Q: A glutamate on a helix of bovine von Willebrand factor A domain-containing protein 7 (VWA7) sits just beyond a loop's proline and leucine, putting a charge beside a nonpolar patch. How does a nanobody meet that site?

The target: ASSLSFVLDTTGSMGEEINAAKIQARHIVEQRRGTPMEPTQYVLVPFHDPGFGPVFTTSDPDSFWQQLNEMHALGGGDEPEMCLSALELALLHTPPLSDIFVFTDASPKDAFLTNRVESLTQERRCRVTFLVTEDPSRAQGRARREVLSPLRFEPYEAVALASGGEVIFTEDQYIQDVAAIVGDSIADLVTLPL

The starting nanobody: QLQLVESGGGLVQPGGSLRLSCAASGFTFSSWGMAWVRQPHGKGLEYIARISYSGSRTYYADSVKGRFTISRDNAKNTLYLQMNSLKPEDTAMYYCATPTYTGDKWEDYKGQGTQVTVSS

The two are predicted to dock like this:
């Protein structure tokens, strides 16, 4: 049995990313319906600052689609976000040998969880792919009033590496196309404009 | 204990080249991305290059693209910065950096740095 599992940043800047998750989910469900690869479970864990969750699980793709359709970006909110906490919760509810997709535009507030989440991905044998709509080399941060480190996304890189997945950096205008490609195949999605 | 030791700085004429090295110890070097950071005297820090844990992905600030090359040798636990076509504006203290979890904070750890002076 396998799951389609999403960890979704719902802060106010995430409108395109939420739409990309909806498109990817529809695409995967429709392509796999009636095949051996059809997911038997669907998991959704939203996150923002300061909260994450609750986890939503279902065996019904229509219920999953309905839950995703009710998601929309919340206003306000400053980065960083509770991404790793949401991912941990998703890992605890995702069956082994499943793919987990994480959508965010921000570095993690909870980076202290990195080692625990790495271990959990290996215990659960889940592959974690991050779709990040931010240029990791960007040096300017308004809310932080300081130089941004290009290493701020290293927790995501570490988790992806441990799980056999990857971190894909892209831009808002490309995220929907990237999400569709990731849902179809594992080919060269890392070649995005970053 | 985590240590990053930069070397290879010095005085060089405009248009010249230097190669900086950063010797790393006290952590699993091959598992973490690395960066070069510079600080001109009396100014703020500038991240100028980043390299992924395997060396497969690199990023550069616009101010150094095409002139500087970041690289790493995971067998030797060493990070490099090849600096070509040096300009007076490149004069700064240069640090290598890696993220670390010390106590309850996730932040960049930097070495003591190596001075690069480009004078006409």

A: That residue is target Glu154, and its loop neighbours are Pro150 and Leu151. It forms a salt bridge with binder Arg50 and a hydrogen bond with the backbone of binder Gly33. Numbering runs sequentially along each chain, without an antibody scheme. All structures and binding outcomes here are computer predictions, with designs judged by how a model scores the interface.

Q: The first step mutates the binder with Trp32→Tyr, Arg50→Met, Ser52→Arg, Asp104→Ser and Lys105→Arg. What happens?

A: Predicted affinity increases, and this becomes the running best. Met50 gives up the arginine's salt bridges to target Glu154 and Glu157, but lies against Leu151 as well as Pro150. Arg52 pairs with target Glu157 and Glu166, where serine had no lasting contact. Tyr32 only grazes target Glu154, whereas tryptophan covered it and Ala158. Ser104 brushes target Phe112, and position 105 stays unengaged. Putting a nonpolar side chain on the loop and a positive charge by the glutamates plausibly helps, though no mutation is tested alone.

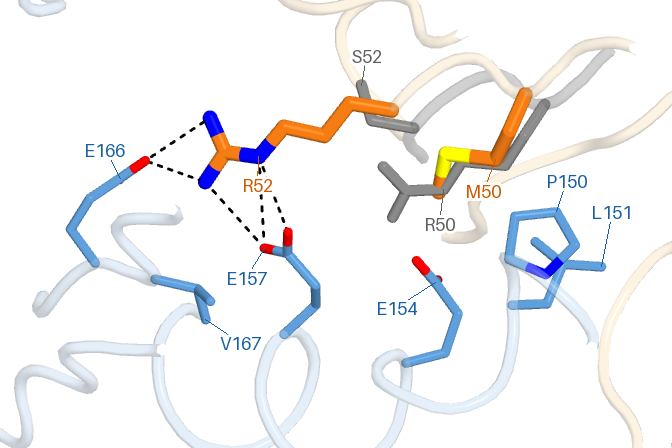
Arg50→Met and Ser52→Arg, with old side chains gray, new ones orange, and target residues including Pro150, Leu151, Glu154, Glu157 and Glu166 blue. Only one of the repeated predictions is pictured each time, with dashes for its possible hydrogen bonds; some don't hold up in repeat predictions, and the text doesn't count them.

Q: What about Met34→Tyr with Arg57→Ser?

A: The pair is far inferior by the score and is dropped. Beforehand, Met34 just reaches target Leu151, and Arg57 just reaches target Thr191. Afterwards the model cannot place the binder reliably, and those faint contacts do not explain so large a loss.

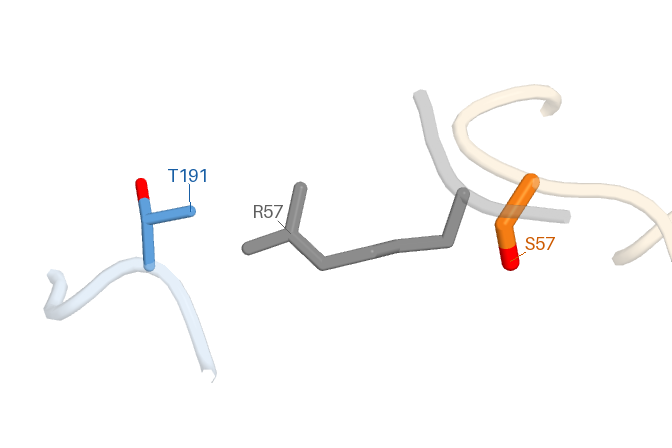
Arg57→Ser, shown with target Thr191.

Q: And Tyr32→His, Tyr101→Trp and Gly103→Ile?

A: Predicted affinity decreases sharply, so the running best stands. There, Tyr101 rests on target Phe112 and hydrogen-bonds to its backbone, Tyr32 grazes target Glu154, and Gly103 has no stable partner. The mutant's position is uncertain. Extra bulk or the loss of a flexible glycine might distort the binder's third antigen-binding loop, but the effects cannot be separated.

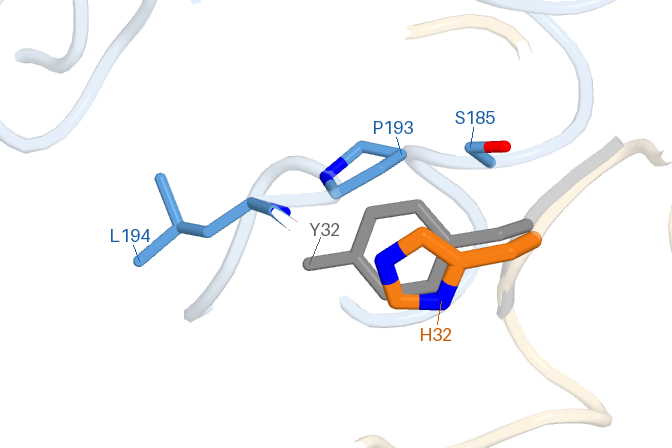
Tyr32→His in an overlay of the two binders, with target Ser185, Pro193 and Leu194.

Q: How do Tyr32→Trp, Ser104→Asp and Arg105→Thr fare?

A: This design is predicted to bind slightly more tightly, and all three mutations carry forward. The restored Trp32 spreads over target Glu154 and Ala158, a stretch of helix that tyrosine hardly reaches. Asp104 brushes target Phe112 just as serine did, and position 105 still has no steady contact. The larger ring is a possible source of the small gain.

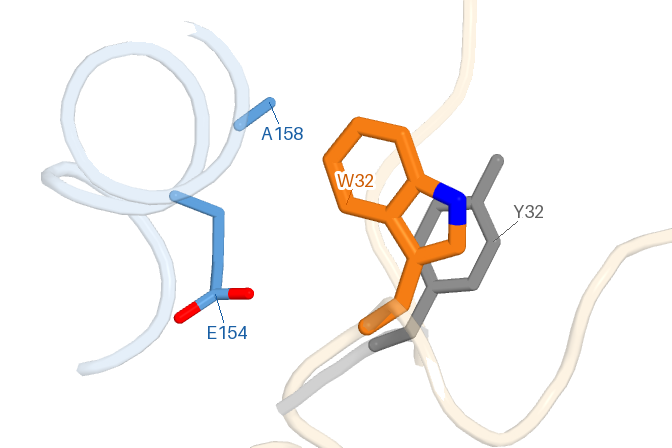
Tyr32→Trp beside target Glu154 and Ala158.

Q: What comes of Trp32→Tyr, Thr100→Glu and Glu107→Lys?

A: The result is probably inferior by the score, and it is not kept. Tyr32 loses target Ala158 and most of the contact with Glu154. Positions 100 and 107 do not engage the target before or after, so any effect of their changed charges would presumably be indirect.

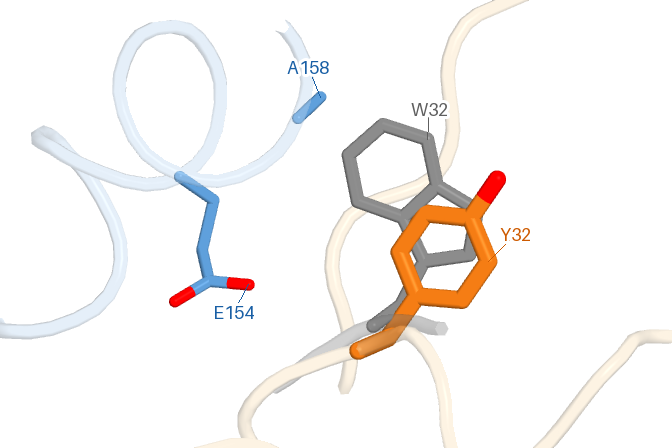
Trp32→Tyr beside target Glu154 and Ala158.

Q: The next step is Met50→Thr, Arg52→Tyr and Thr105→Lys. What is the outcome?

A: It is predicted to bind far more weakly and is set aside. In the running best, Met50 covers target Pro150 and Leu151, Arg52 pairs with target Glu157, and Thr105 has no partner. No trustworthy arrangement emerges for the mutant. Threonine may be too short to cover the loop, and tyrosine cannot replace a salt bridge, but either could account for the decline.

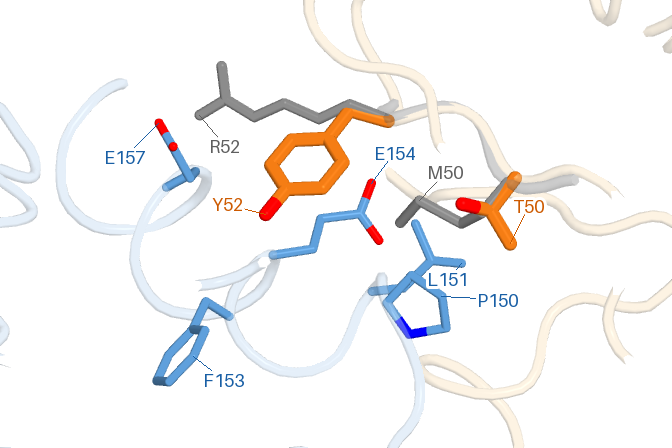
Met50→Thr and Arg52→Tyr in an overlay of the two binders, with target Pro150, Leu151, Glu154 and Glu157.

Q: What do Ser31→Arg, Trp32→Tyr and Thr100→Lys do?

A: Predicted affinity is about the same, and the running best stays. Ser31 skims target Leu161, whereas Arg31 forms a salt bridge with target Glu118. Tyr32 again gives up most of the packing on the helix, and Lys100 finds no partner. Elsewhere, binder Tyr47 gains target Leu148 and binder Arg57 gains target Thr191. The gains and losses may cancel, or each may be small.

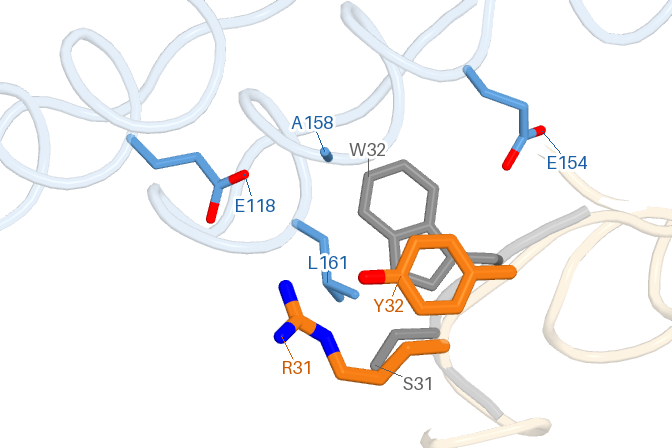
Ser31→Arg and Trp32→Tyr, with target Glu118, Glu154, Ala158 and Leu161.

Q: And Ser31→Lys with Trp32→Tyr?

A: By the score it is roughly level, so neither is adopted. Lys31 holds no steady contact, Tyr32 only grazes target Glu154, and binder Tyr53 loses target Leu161. That suggests the extra packing from Trp32 is worth little here.

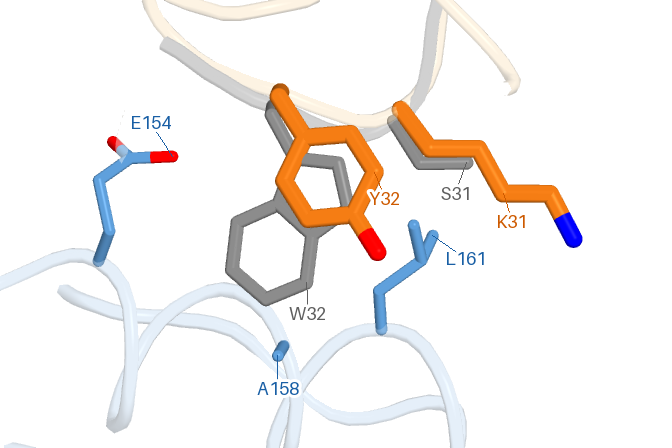
Ser31→Lys and Trp32→Tyr, with target Glu154, Ala158 and Leu161.

Q: What follows from Met50→Tyr and Thr105→Ile?

A: The design is predicted to bind more tightly and becomes the running best. Tyr50 keeps methionine's contacts with target Pro150 and Leu151, and also leans on Glu154 and hydrogen-bonds to it. A ring tipped with a hydroxyl suits a nonpolar patch beside a carboxylate. Ile105, like threonine, makes no lasting contact, so Tyr50 is the likelier cause, although the two change together.

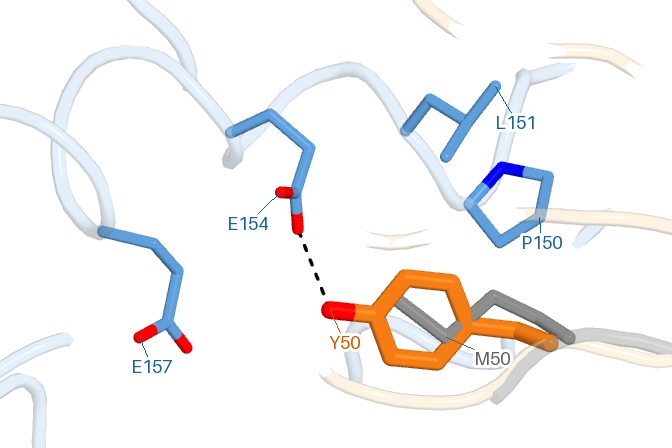
Met50→Tyr among target Pro150, Leu151, Glu154 and Glu157.

Q: How about Trp32→Tyr, Thr100→Arg and Asp104→Tyr?

A: Predicted affinity hardly moves, and the running best is unchanged. Tyr104 settles against target Phe112, which aspartate only brushed, while binder Trp106 gains hydrogen bonds to target Thr114 and the backbone of Ala111. Tyr32 loses packing on the helix, and Arg100 stays unengaged. Added contacts need not improve a design overall.

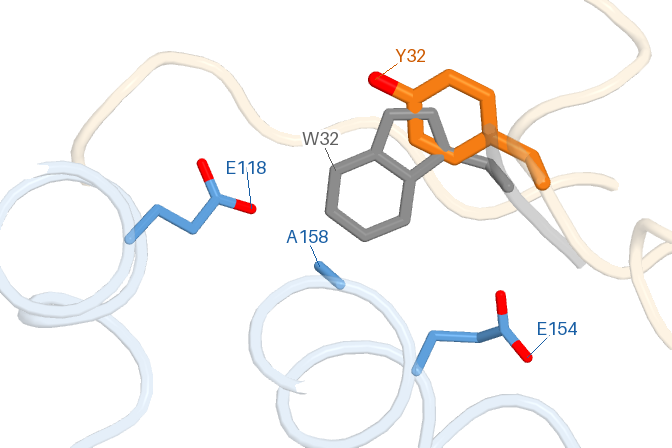
Trp32→Tyr with target Glu118, Glu154 and Ala158.

Q: What about just Trp32→Tyr and Thr100→Arg?

A: This is also about even by the score and is not retained. Tyr32 grazes target Glu154 and misses Ala158, Arg100 has no partner, and binder Trp106 now touches Glu154. Comparison with the previous step suggests that Tyr104 adds little.

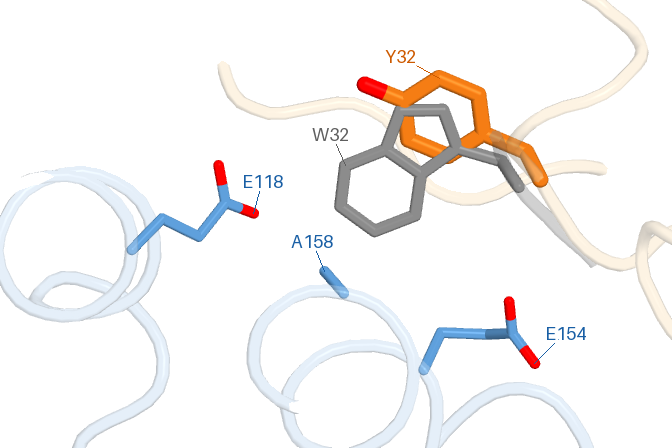
Trp32→Tyr, with target Glu118, Glu154 and Ala158 drawn.

Q: What does Asp108→Leu do?

A: Predicted affinity decreases greatly, so Asp108 stays. Aspartate hydrogen-bonds to target Ser149 and rests against Leu151. Leucine's side chain cannot form that bond and scarcely reaches Leu151. Binder Trp32 also loses target Glu154 and Ala158, and binder Tyr47 loses target Val147, while new contacts from binder Arg57 and Tyr101 fail to compensate. This lone mutation accounts for the loss, perhaps because aspartate helps seat the binder on the target loop.

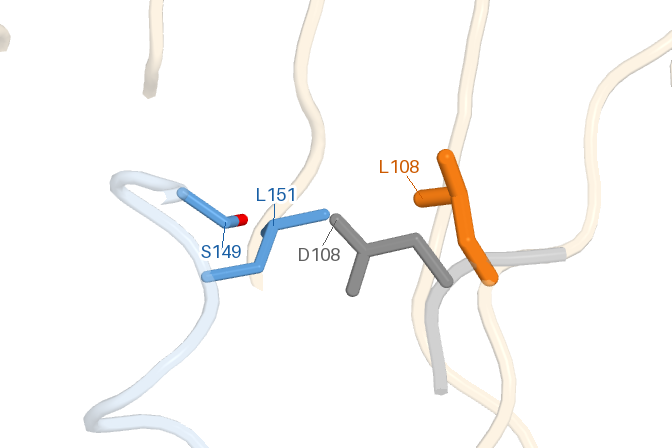
Asp108→Leu beside target Ser149 and Leu151.

Q: And Ser31→Lys, Trp32→Tyr and Thr100→Arg together?

A: They leave predicted binding much as it is, and none carries forward. This time Lys31 trades serine's light touch on target Leu161 for a salt bridge with Glu118. Tyr32 covers less of the helix, and Arg100 remains without a partner. As with Arg31, reaching that glutamate brings no net gain in this combination.

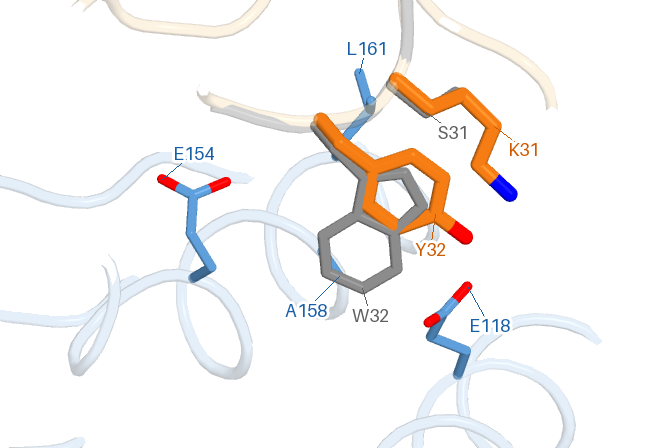
Ser31→Lys and Trp32→Tyr, with target Glu118, Glu154, Ala158 and Leu161.

Q: What happens with Ser31→Trp, Tyr50→Phe and Arg57→Phe?

A: The mutant is far inferior by the score and is discarded. In the running best, Tyr50 hydrogen-bonds to target Glu154, Arg57 pairs with target Glu157 and lies against Phe169, and Ser31 skims target Leu161. The mutant has no dependable placement. Phenylalanine can supply neither polar interaction, and tryptophan might crowd position 31, but the cause is unresolved.

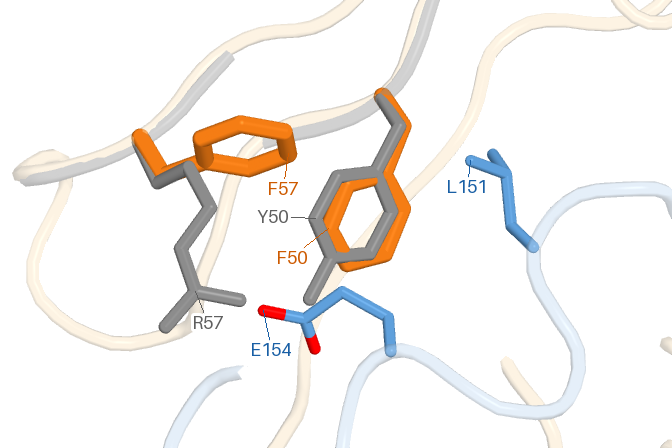
Tyr50→Phe and Arg57→Phe in an overlay of the two binders, with target Leu151 and Glu154.

Q: Which design is best overall?

A: The one from the Met50→Tyr and Thr105→Ile step, which is predicted to bind far more tightly than the start. Its net mutations are Arg50→Tyr, Ser52→Arg and Lys105→Ile.

Its sequence: QLQLVESGGGLVQPGGSLRLSCAASGFTFSSWGMAWVRQPHGKGLEYIAYIRYSGSRTYYADSVKGRFTISRDNAKNTLYLQMNSLKPEDTAMYYCATPTYTGDIWEDYKGQGTQVTVSS

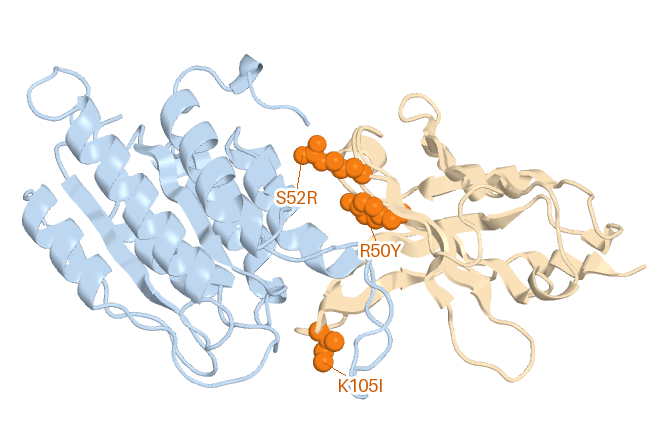
The final complex, with the target pale blue, the binder pale orange and side chains that differ from the start as orange spheres.

Q: So what does this target want from a binder?

A: The predictions favor covering the target's Pro150 and Leu151 while satisfying the polar groups nearby. On the binder, that means a hydroxyl-bearing ring at 50 for target Glu154, arginines at 52 and 57 facing the acidic patch around target Glu157, and aspartate at 108 for target Ser149, the preference most directly tested. Binder Gly33 adds a backbone hydrogen bond, with Tyr47, Pro99, Tyr101 and Trp106 supplying surrounding packing. Tryptophan at 32 has at most a small edge over tyrosine, and positive charges at 31 or 100 show no clear benefit.

The predictions disfavor leucine at 108. They also argue against combinations that remove Arg52 or Arg57, or that add bulk at 101 and 103, though the individual mutations in those cases cannot be blamed.